# Designing a minibinder against a Parvimonas PC4/YdbC protein

The surface covered by the binder lay on helices and neighbouring strands of a PC4/YdbC family single-stranded DNA-binding protein from Parvimonas, and mixed hydrophobic with charged side chains. All structures and binding effects here were predicted by computer; none was measured.

Target sequence: MEKKINKEETGEFKFIIEKNLLILSQNEDWNKELNLVSWNDRKAKFDIRNWKNDYKRLTKGITLTSEELKTILVNADNLLRIIEELEKEK

Starting binder, 89 residues: NFFDIEFFSDESQSLLRDVQKIVRLAKKGKKKQALKNIKKVKKKYPDLSPPLKIVLNKMERYIKKNNSKRVEILGKIFFLILLIEEIEQ

Co-folded model of the target and the binder:
């Protein structure tokens, strides 16, 4: 099974960050972001991954369709209860 | 930031204001008024997407349980889902 490598590593993939939506966490060199990203001129999808501060490097990440993101959000109140329980144990 | 209400169409802005009113009523403990406004929103906006209908129904359940903190969270969730739907268009 063939893997394609992004444009920054081999020049085979293109990406356009159409909209920066959220910075989820950051350090000196990397931001974990939620963005709207177009891969290889395809319709943009929601994308969660680490980006180097200059956007020249990226890690593996997850793309989400709008339907997948809406499924998470519809259940977010339940997820927040789980987060609250985890925070109490720490 | 794209979270600005003015990003939305006029109808979506009206919907968000109506949902924000429900949250305010629940926070003030005005349970009966909040439930009446839930019914009003369902009638005024019959074409809400399934995810938005689910969130609105959850808001109704937590209003009945007098849990205004959860109602406030669900109001923010409603906003985010509607924003995603505006982006899709």
């Amino acid at each position: 099974m063939e893997k394609k490598i992004n444009k920054e590593e081999t020049g085979e993939f293109k990406f356009i960050i159409e909209k920066n939506l959220l910075i989820l966490s950051q350090n000196e060199d990397w931001n974990k972001e939620l963005n709207l990203v177009s891969w290889n001129d395809r319709k943009a999808k929601f994308d969660i991954r680490n980006w180097k501060n200059d956007y020249k490097r990226l890690t593996k990440g997850i793309t989400l369709t709008s339907e997948e993101l809406k499924t998470i959000l519809v259940n977010a109140d339940n997820l927040l209860r789980i987060i609250e329980e985890l925070e109490k144990e720490k | 930031n794209f979270f600005d209400i003015e990003f939305f169409s006029d109808e979506s802005q009206s919907l968000l204001r109506d949902v924000q009113k429900i949250v305010r009523l629940a926070k003030k403990g005005k349970k009966k008024q909040a439930l009446k406004n839930i019914k009003k929103v369902k009638k005024k906006y019959p074409d809400l997407s399934p995810p938005l209908k689910i969130v609105l129904n959850k808001m109704e359940r937590y209003i009945k349980k007098n849990n205004s903190k959860r109602v406030e969270i669900l109001g923010k969730i409603f906003f985010l889902i509607l924003l995603i739907e505006e982006i899709e268009q």

Each mutant was built on the best design so far, the incumbent, and compared with it. Residues belong to the binder unless marked as the target's.

## 1. L48A/I73V

Loop residue Leu48 and Ile73 in helix 4 were shortened. Neither had defined contacts, since the starting binder could not be placed reliably. The predicted effect on binding was neutral. The pose stayed uncertain, and the replacements were dropped.

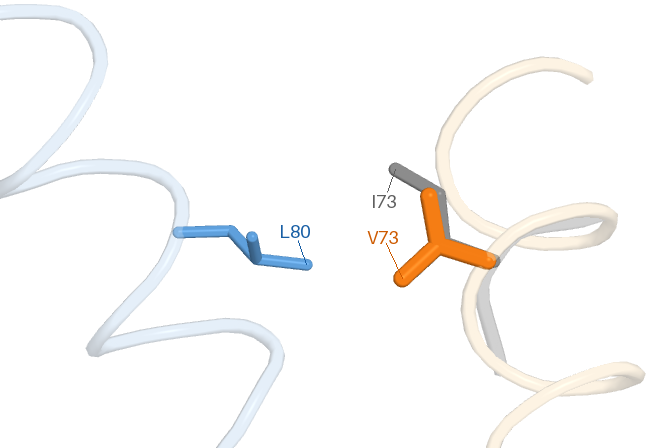
I73V beside target Leu80, with the old side chain gray, the new one orange and target residues blue. Here and below, any dashes link polar atoms that lie close in one sampled model; the text follows the consensus of the predictions, so the two can differ.

## 2. K58S/I73V

I73V was paired with serine in place of Lys58 in helix 3, whose contacts were also undefined. This mutant was predicted to reduce affinity and was discarded. No dependable pose emerged, but I73V had also been in the neutral first mutant, so suspicion fell on losing the lysine.

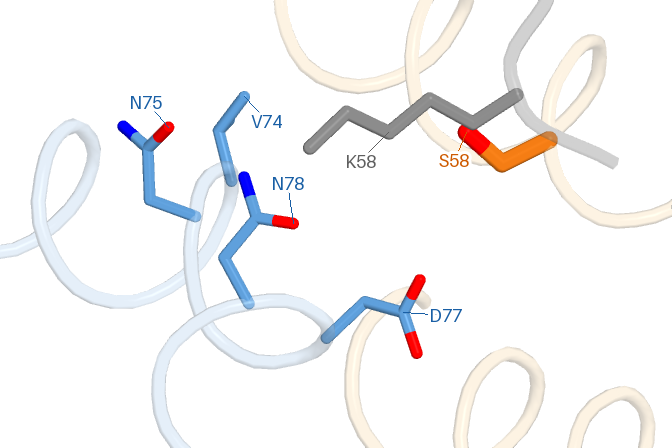
K58S with target Val74, Asn75, Asp77 and Asn78.

## 3. R70Y/I73V

Arg70 in helix 4, likewise without known partners, became tyrosine alongside I73V. Predicted binding strength was higher, and this mutant became the incumbent. A defined pose appeared: Tyr70 lay against target Arg81 and hydrogen-bonded to target Glu84, while Val73 met target Leu80. Tyrosine plausibly suited a spot where arginine would have faced another positive charge.

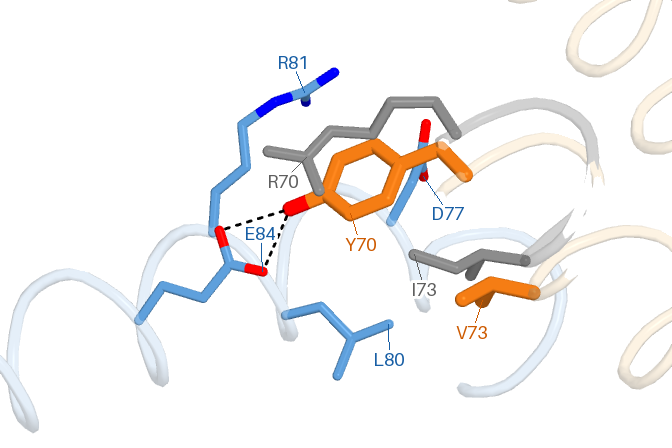
R70Y/I73V with target Asp77, Leu80, Arg81 and Glu84.

## 4. N37D/Y70R

Asn37 in helix 2 had no regular partner, whereas Tyr70 engaged target Arg81 and Glu84. Replacing both made the binder bind worse in the model, and the incumbent stayed. The pose dissolved despite Val73 remaining, which supported a role for the tyrosine, although N37D may have contributed.

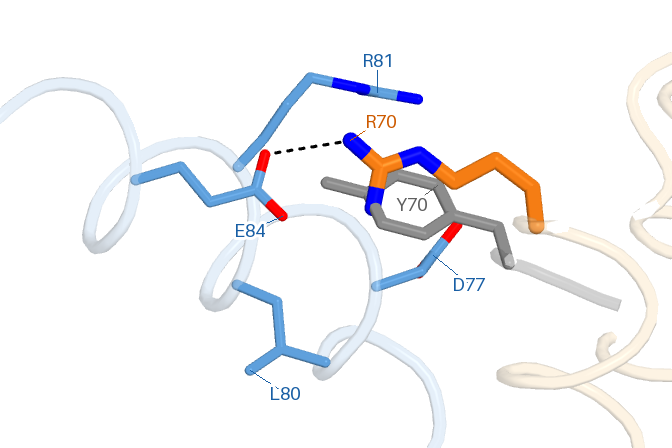
Y70R with target Asp77, Leu80, Arg81 and Glu84.

## 5. F2N/S12N

Loop residue Phe2 rested on target Lys19, Leu21 and Leu22; Ser12 in helix 1 made no lasting contact. The computed effect of two asparagines was neutral, and neither was kept. Asn2 only grazed target Lys19, but Phe3 now leaned on that lysine, perhaps compensating.

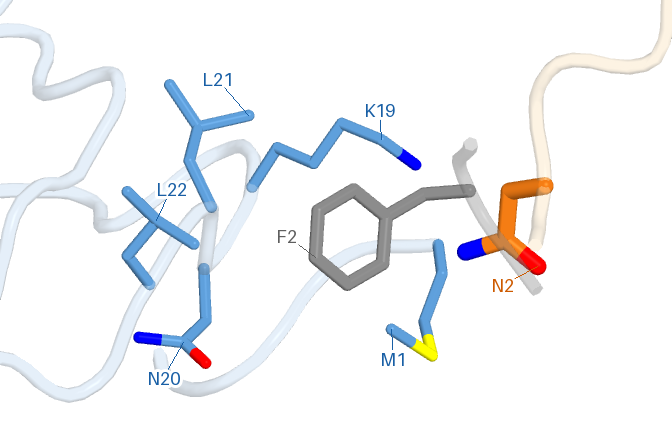
F2N with target Lys19, Asn20, Leu21 and Leu22.

## 6. V73M/I84Q

In helix 4, Val73 touched target Leu80, and Ile84 nestled among target Phe46, Ser66, Leu69 and Lys70. The mutant was predicted to reduce affinity sharply and was rejected. It had no reliable pose. A polar amide in a largely hydrophobic pocket, or a longer side chain at 73, could have been responsible.

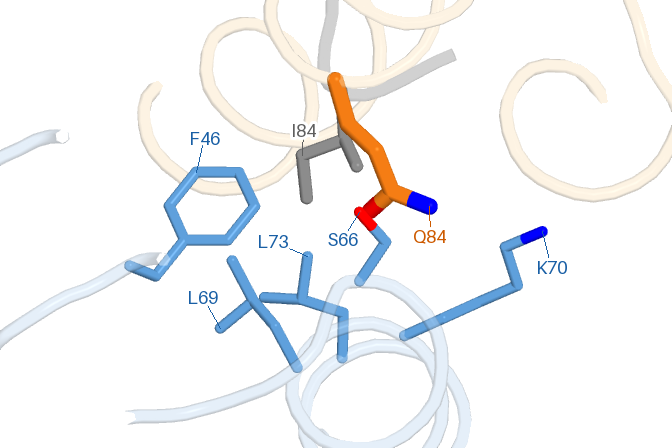
I84Q with target Phe46, Ser66, Leu69, Lys70 and Leu73.

## 7. K58E

Lys58 hydrogen-bonded to the backbone of target Val74 and lay along target Asp77, forming a salt bridge. With glutamate there, modelled binding strength was far lower, so lysine stayed. This replacement alone abolished the defined pose, probably because glutamate could not donate the hydrogen bond and repelled the aspartate.

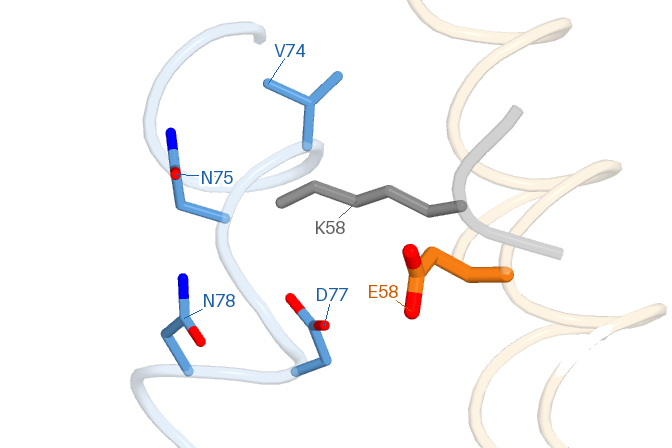
K58E with target Val74, Asn75, Asp77 and Asn78.

## 8. L83M/E85D

In helix 4, Leu83 had no consistent partner and Glu85 formed a salt bridge with target Lys70. The pair of replacements improved predicted binding and was carried forward. Asp85 kept the bridge and Met83 remained unengaged. Tyr70 gained contact with target Leu80, while Glu88 lost its bridge to target Lys70. The helix may have settled differently, but neither replacement could be credited alone.

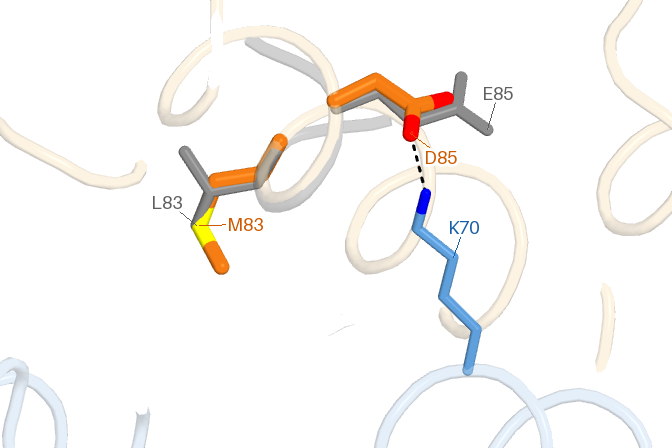
L83M/E85D with target Lys70.

## 9. K58D

Lys58, still bound to target Val74 and Asp77, became aspartate. The predicted effect was strongly negative, and the incumbent stood. As with glutamate, no reliable pose remained, suggesting that the site rejected negative charge at either length.

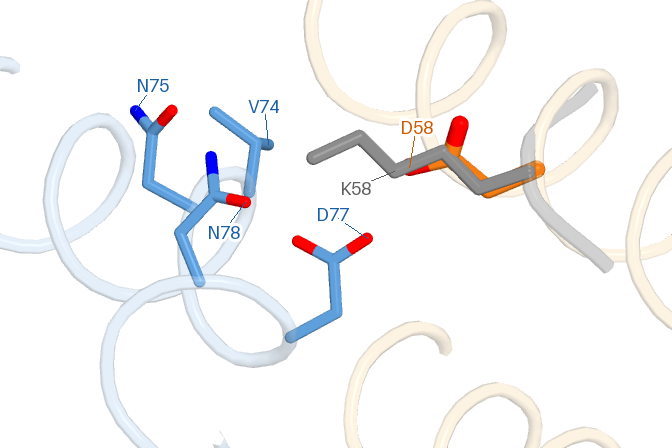
K58D with target Val74, Asn75, Asp77 and Asn78.

## 10. F3D/I54T/L80A

Loop residue Phe3 brushed target Leu21 and Leu22, Ile54 in helix 3 brushed target Val74, and Leu80 in helix 4 pressed on target Leu73. The mutant was predicted to preserve affinity and was not adopted. Asp3 lost contact, while Thr54 and Ala80 only skimmed the old partners. Tyr70 gained target Asp77, and Ile84 lost target Ser66. The three replaced side chains seemed to carry little of the interface.

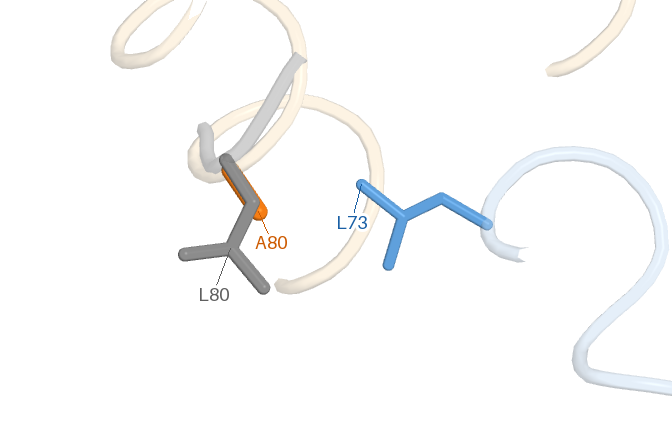
L80A with target Leu73.

## 11. F2E/K58R

Phe2 lay on target Leu21, and Lys58 held target Val74 and Asp77. Binding strength seemed lower in the prediction, and the mutant was set aside. Arg58 kept the hydrogen bond and salt bridge but not the packing against target Asp77; Glu2 merely grazed target Lys19, Asn20 and Leu21. Either loss of packing might have explained the decline.

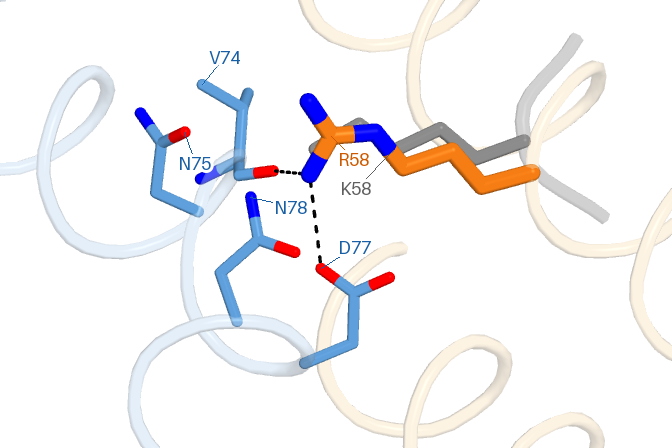
K58R with target Val74, Asn75, Asp77 and Asn78.

## 12. I54W/I84W

Tryptophan replaced Ile54, just within reach of target Val74, and Ile84, in the pocket by target Phe46 and Leu69. The mutant was predicted to bind far worse and was discarded. It could not be placed reliably. The large ring may have overfilled the pocket, though crowding at 54 was also possible.

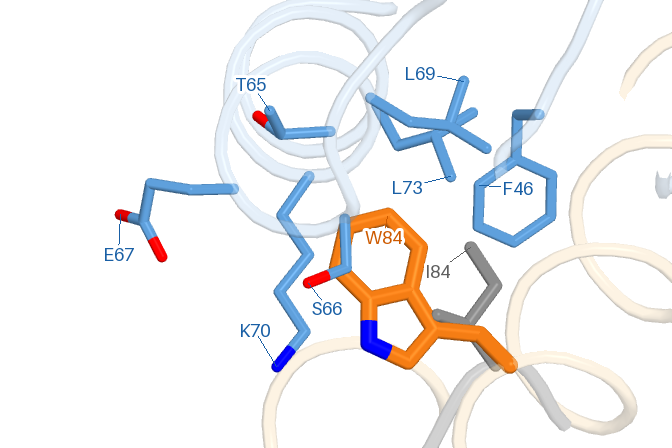
I84W with target Phe46, Ser66, Leu69, Lys70 and Leu73.

## 13. K58I/I81N

Lys58 paired with target Val74 and Asp77, while Ile81 in helix 4 lay against target Lys70 and Leu73. The computed effect of replacing both was strongly negative, so neither replacement was retained. The pose was lost. Isoleucine could not make lysine's polar bonds, and asparagine offered little hydrophobic surface; either might have sufficed.

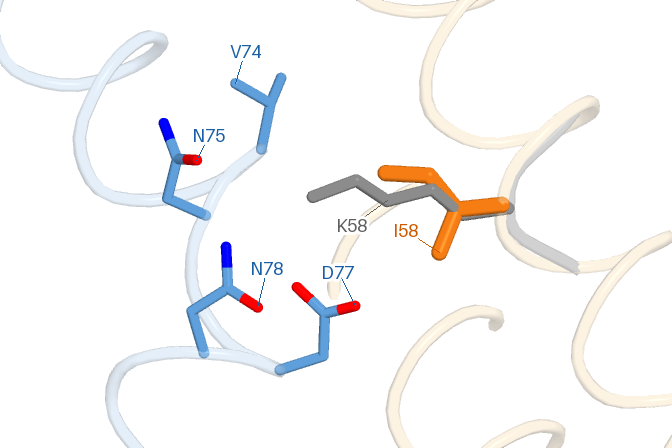
K58I, laid onto the earlier design's pose, with target Val74, Asn75, Asp77 and Asn78.

## 14. N37S/S68A/I77A

Asn37 and Ser68, the latter in helix 4, had no steady partners. Ile77, further along that helix, touched target Leu73 and Ala76. The mutant was predicted to enhance affinity and became the incumbent.

Ala77 kept target Leu73, and Ser37 and Ala68 stayed unengaged. Val73 reached target Ala76, Tyr70 target Asp77, and Phe7 target Lys19. Contact was lost between Pro51 and target Lys70, Tyr70 and target Arg81, and Ile84 and target Ser66. The small alanine may have let the helices fit closer, though it was not tested alone.

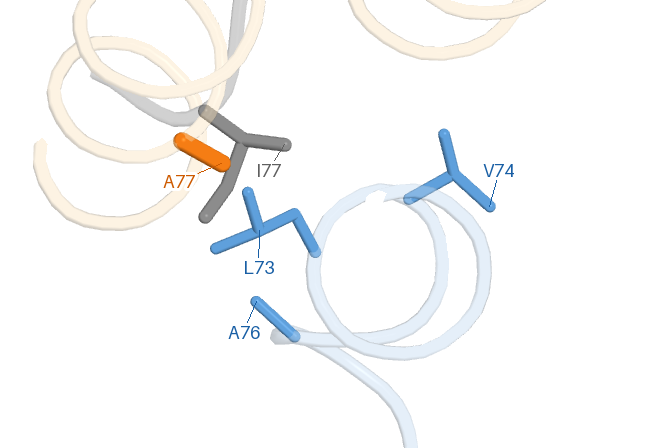
I77A with target Leu73, Val74 and Ala76.

## 15. N1Q/L74I

Terminal Asn1 skimmed target Leu21 and Ile23, and Leu74 in helix 4 rested on target Asp77. Predicted binding strength was level with the incumbent, which stayed. Gln1 had no lasting contact, Ile74 kept the same partner, and Tyr62 and Tyr70 both met target Arg81. The leucine's isomer apparently served about as well.

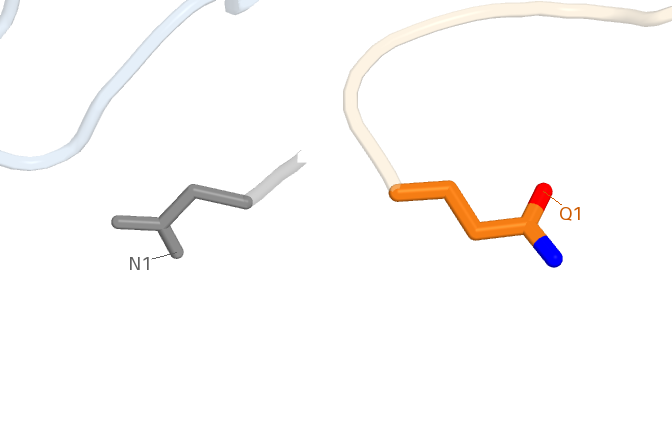
N1Q, with the old binder laid onto the new pose and no target residue close enough to draw.

## 16. E6S

Loop residue Glu6 had no regular contact with the target. Serine there made the binder bind better in the model and was kept. Ser6 was equally unengaged, although Met83 now touched target Lys19. The contacts did not explain the gain.

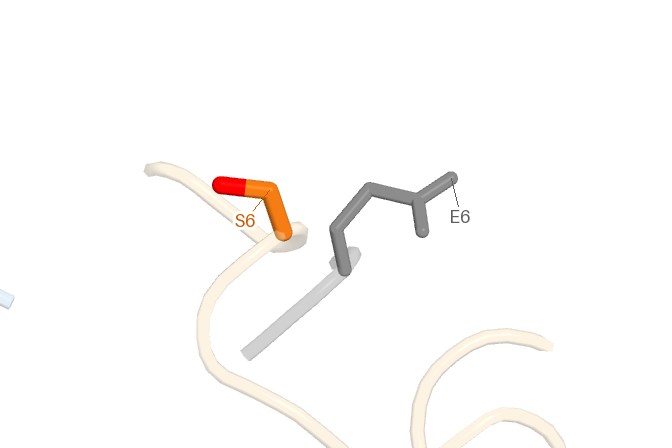
E6S, with no target residue close enough to draw.

## 17. F3L/A77I

Phe3 had no steady partner at this stage, and Ala77 sat against target Leu73. The predicted effect of the replacements was strongly negative, and both were dropped. Leu3 stayed unengaged. Ile77 regained target Ala76, but Val73 lost it, and Tyr70 traded packing on target Leu80 and Glu84 for target Arg81. Together with mutant 14, this suggested that bulk at 77 displaced more useful contacts, although F3L was not excluded.

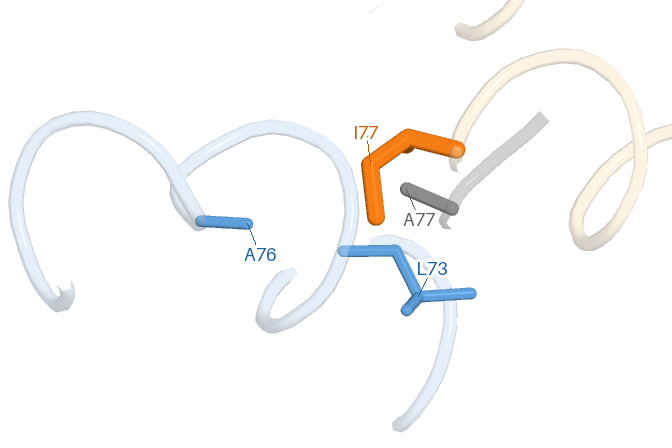
A77I with target Leu73 and Ala76.

## 18. F8L/F79T

Neither Phe8 in the loop nor Phe79 in helix 4 touched the target consistently. The mutant was predicted to enhance affinity and was adopted. Both new residues also stayed off the interface. Lys69 gained target Leu80 and Tyr70 gained target Arg81, while Phe2 lost target Leu22 and Met83 lost target Lys19 and Leu21. The benefit was presumably indirect, and its cause unclear.

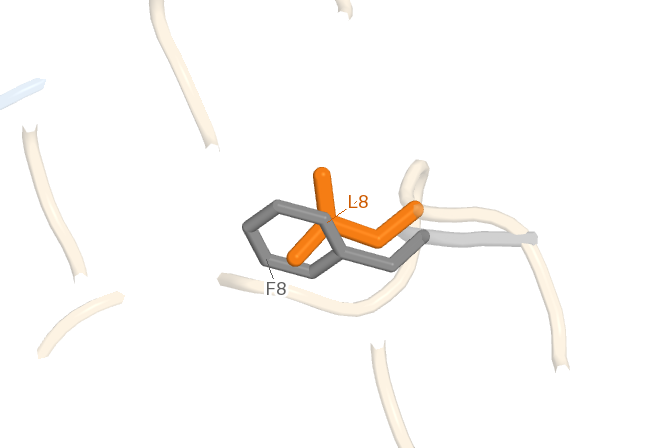
F8L, with no target residue close enough to draw.

## The resulting design

Mutant 18 was the best overall, with a confidently modelled interface and far better predicted binding than the start. It carried E6S/F8L/N37S/S68A/R70Y/I73V/I77A/F79T/L83M/E85D.

Final sequence: NFFDISFLSDESQSLLRDVQKIVRLAKKGKKKQALKSIKKVKKKYPDLSPPLKIVLNKMERYIKKNNAKYVEVLGKAFTLILMIDEIEQ

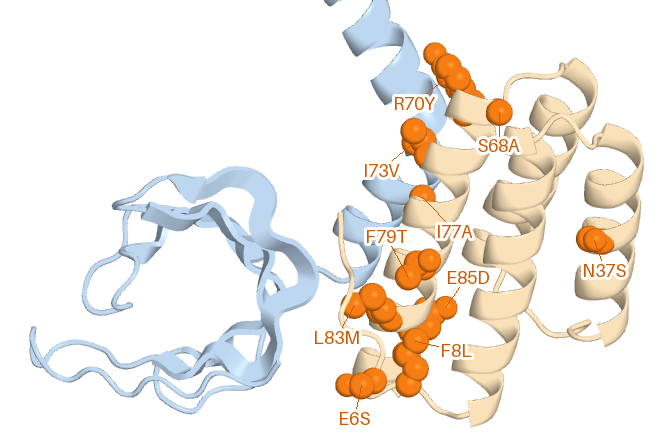
The final complex, with the target pale blue, the binder pale orange and side chains differing from the start as orange spheres.

## What the predictions favored

The predictions favored binder helices 3 and 4 lying against the target's helical face. Lysine was preferred at 58, where it bonded to the backbone of target Val74 and to target Asp77. Acids there were very damaging, and mutants carrying serine, isoleucine or even arginine also fell behind. Tyrosine suited 70, spanning target Asp77, Leu80, Arg81 and Glu84. Further polar contacts joined Tyr62 to target Asp77 and Arg81, Lys69 to target Glu84, and Asp85 to target Lys70.

Between these, the predictions favored closely fitted aliphatic side chains: valine at 73 against target Ala76 and Leu80, alanine at 77 against target Leu73, and isoleucines at 81 and 84, the latter reaching target Phe46 and Leu69. The amino-terminal loop and positions 74 and 80 appeared more tolerant. On the evidence of combined replacements, the changes to avoid were arginine at 70, added bulk at 73, 77 or 84, and polar side chains at 81 or 84.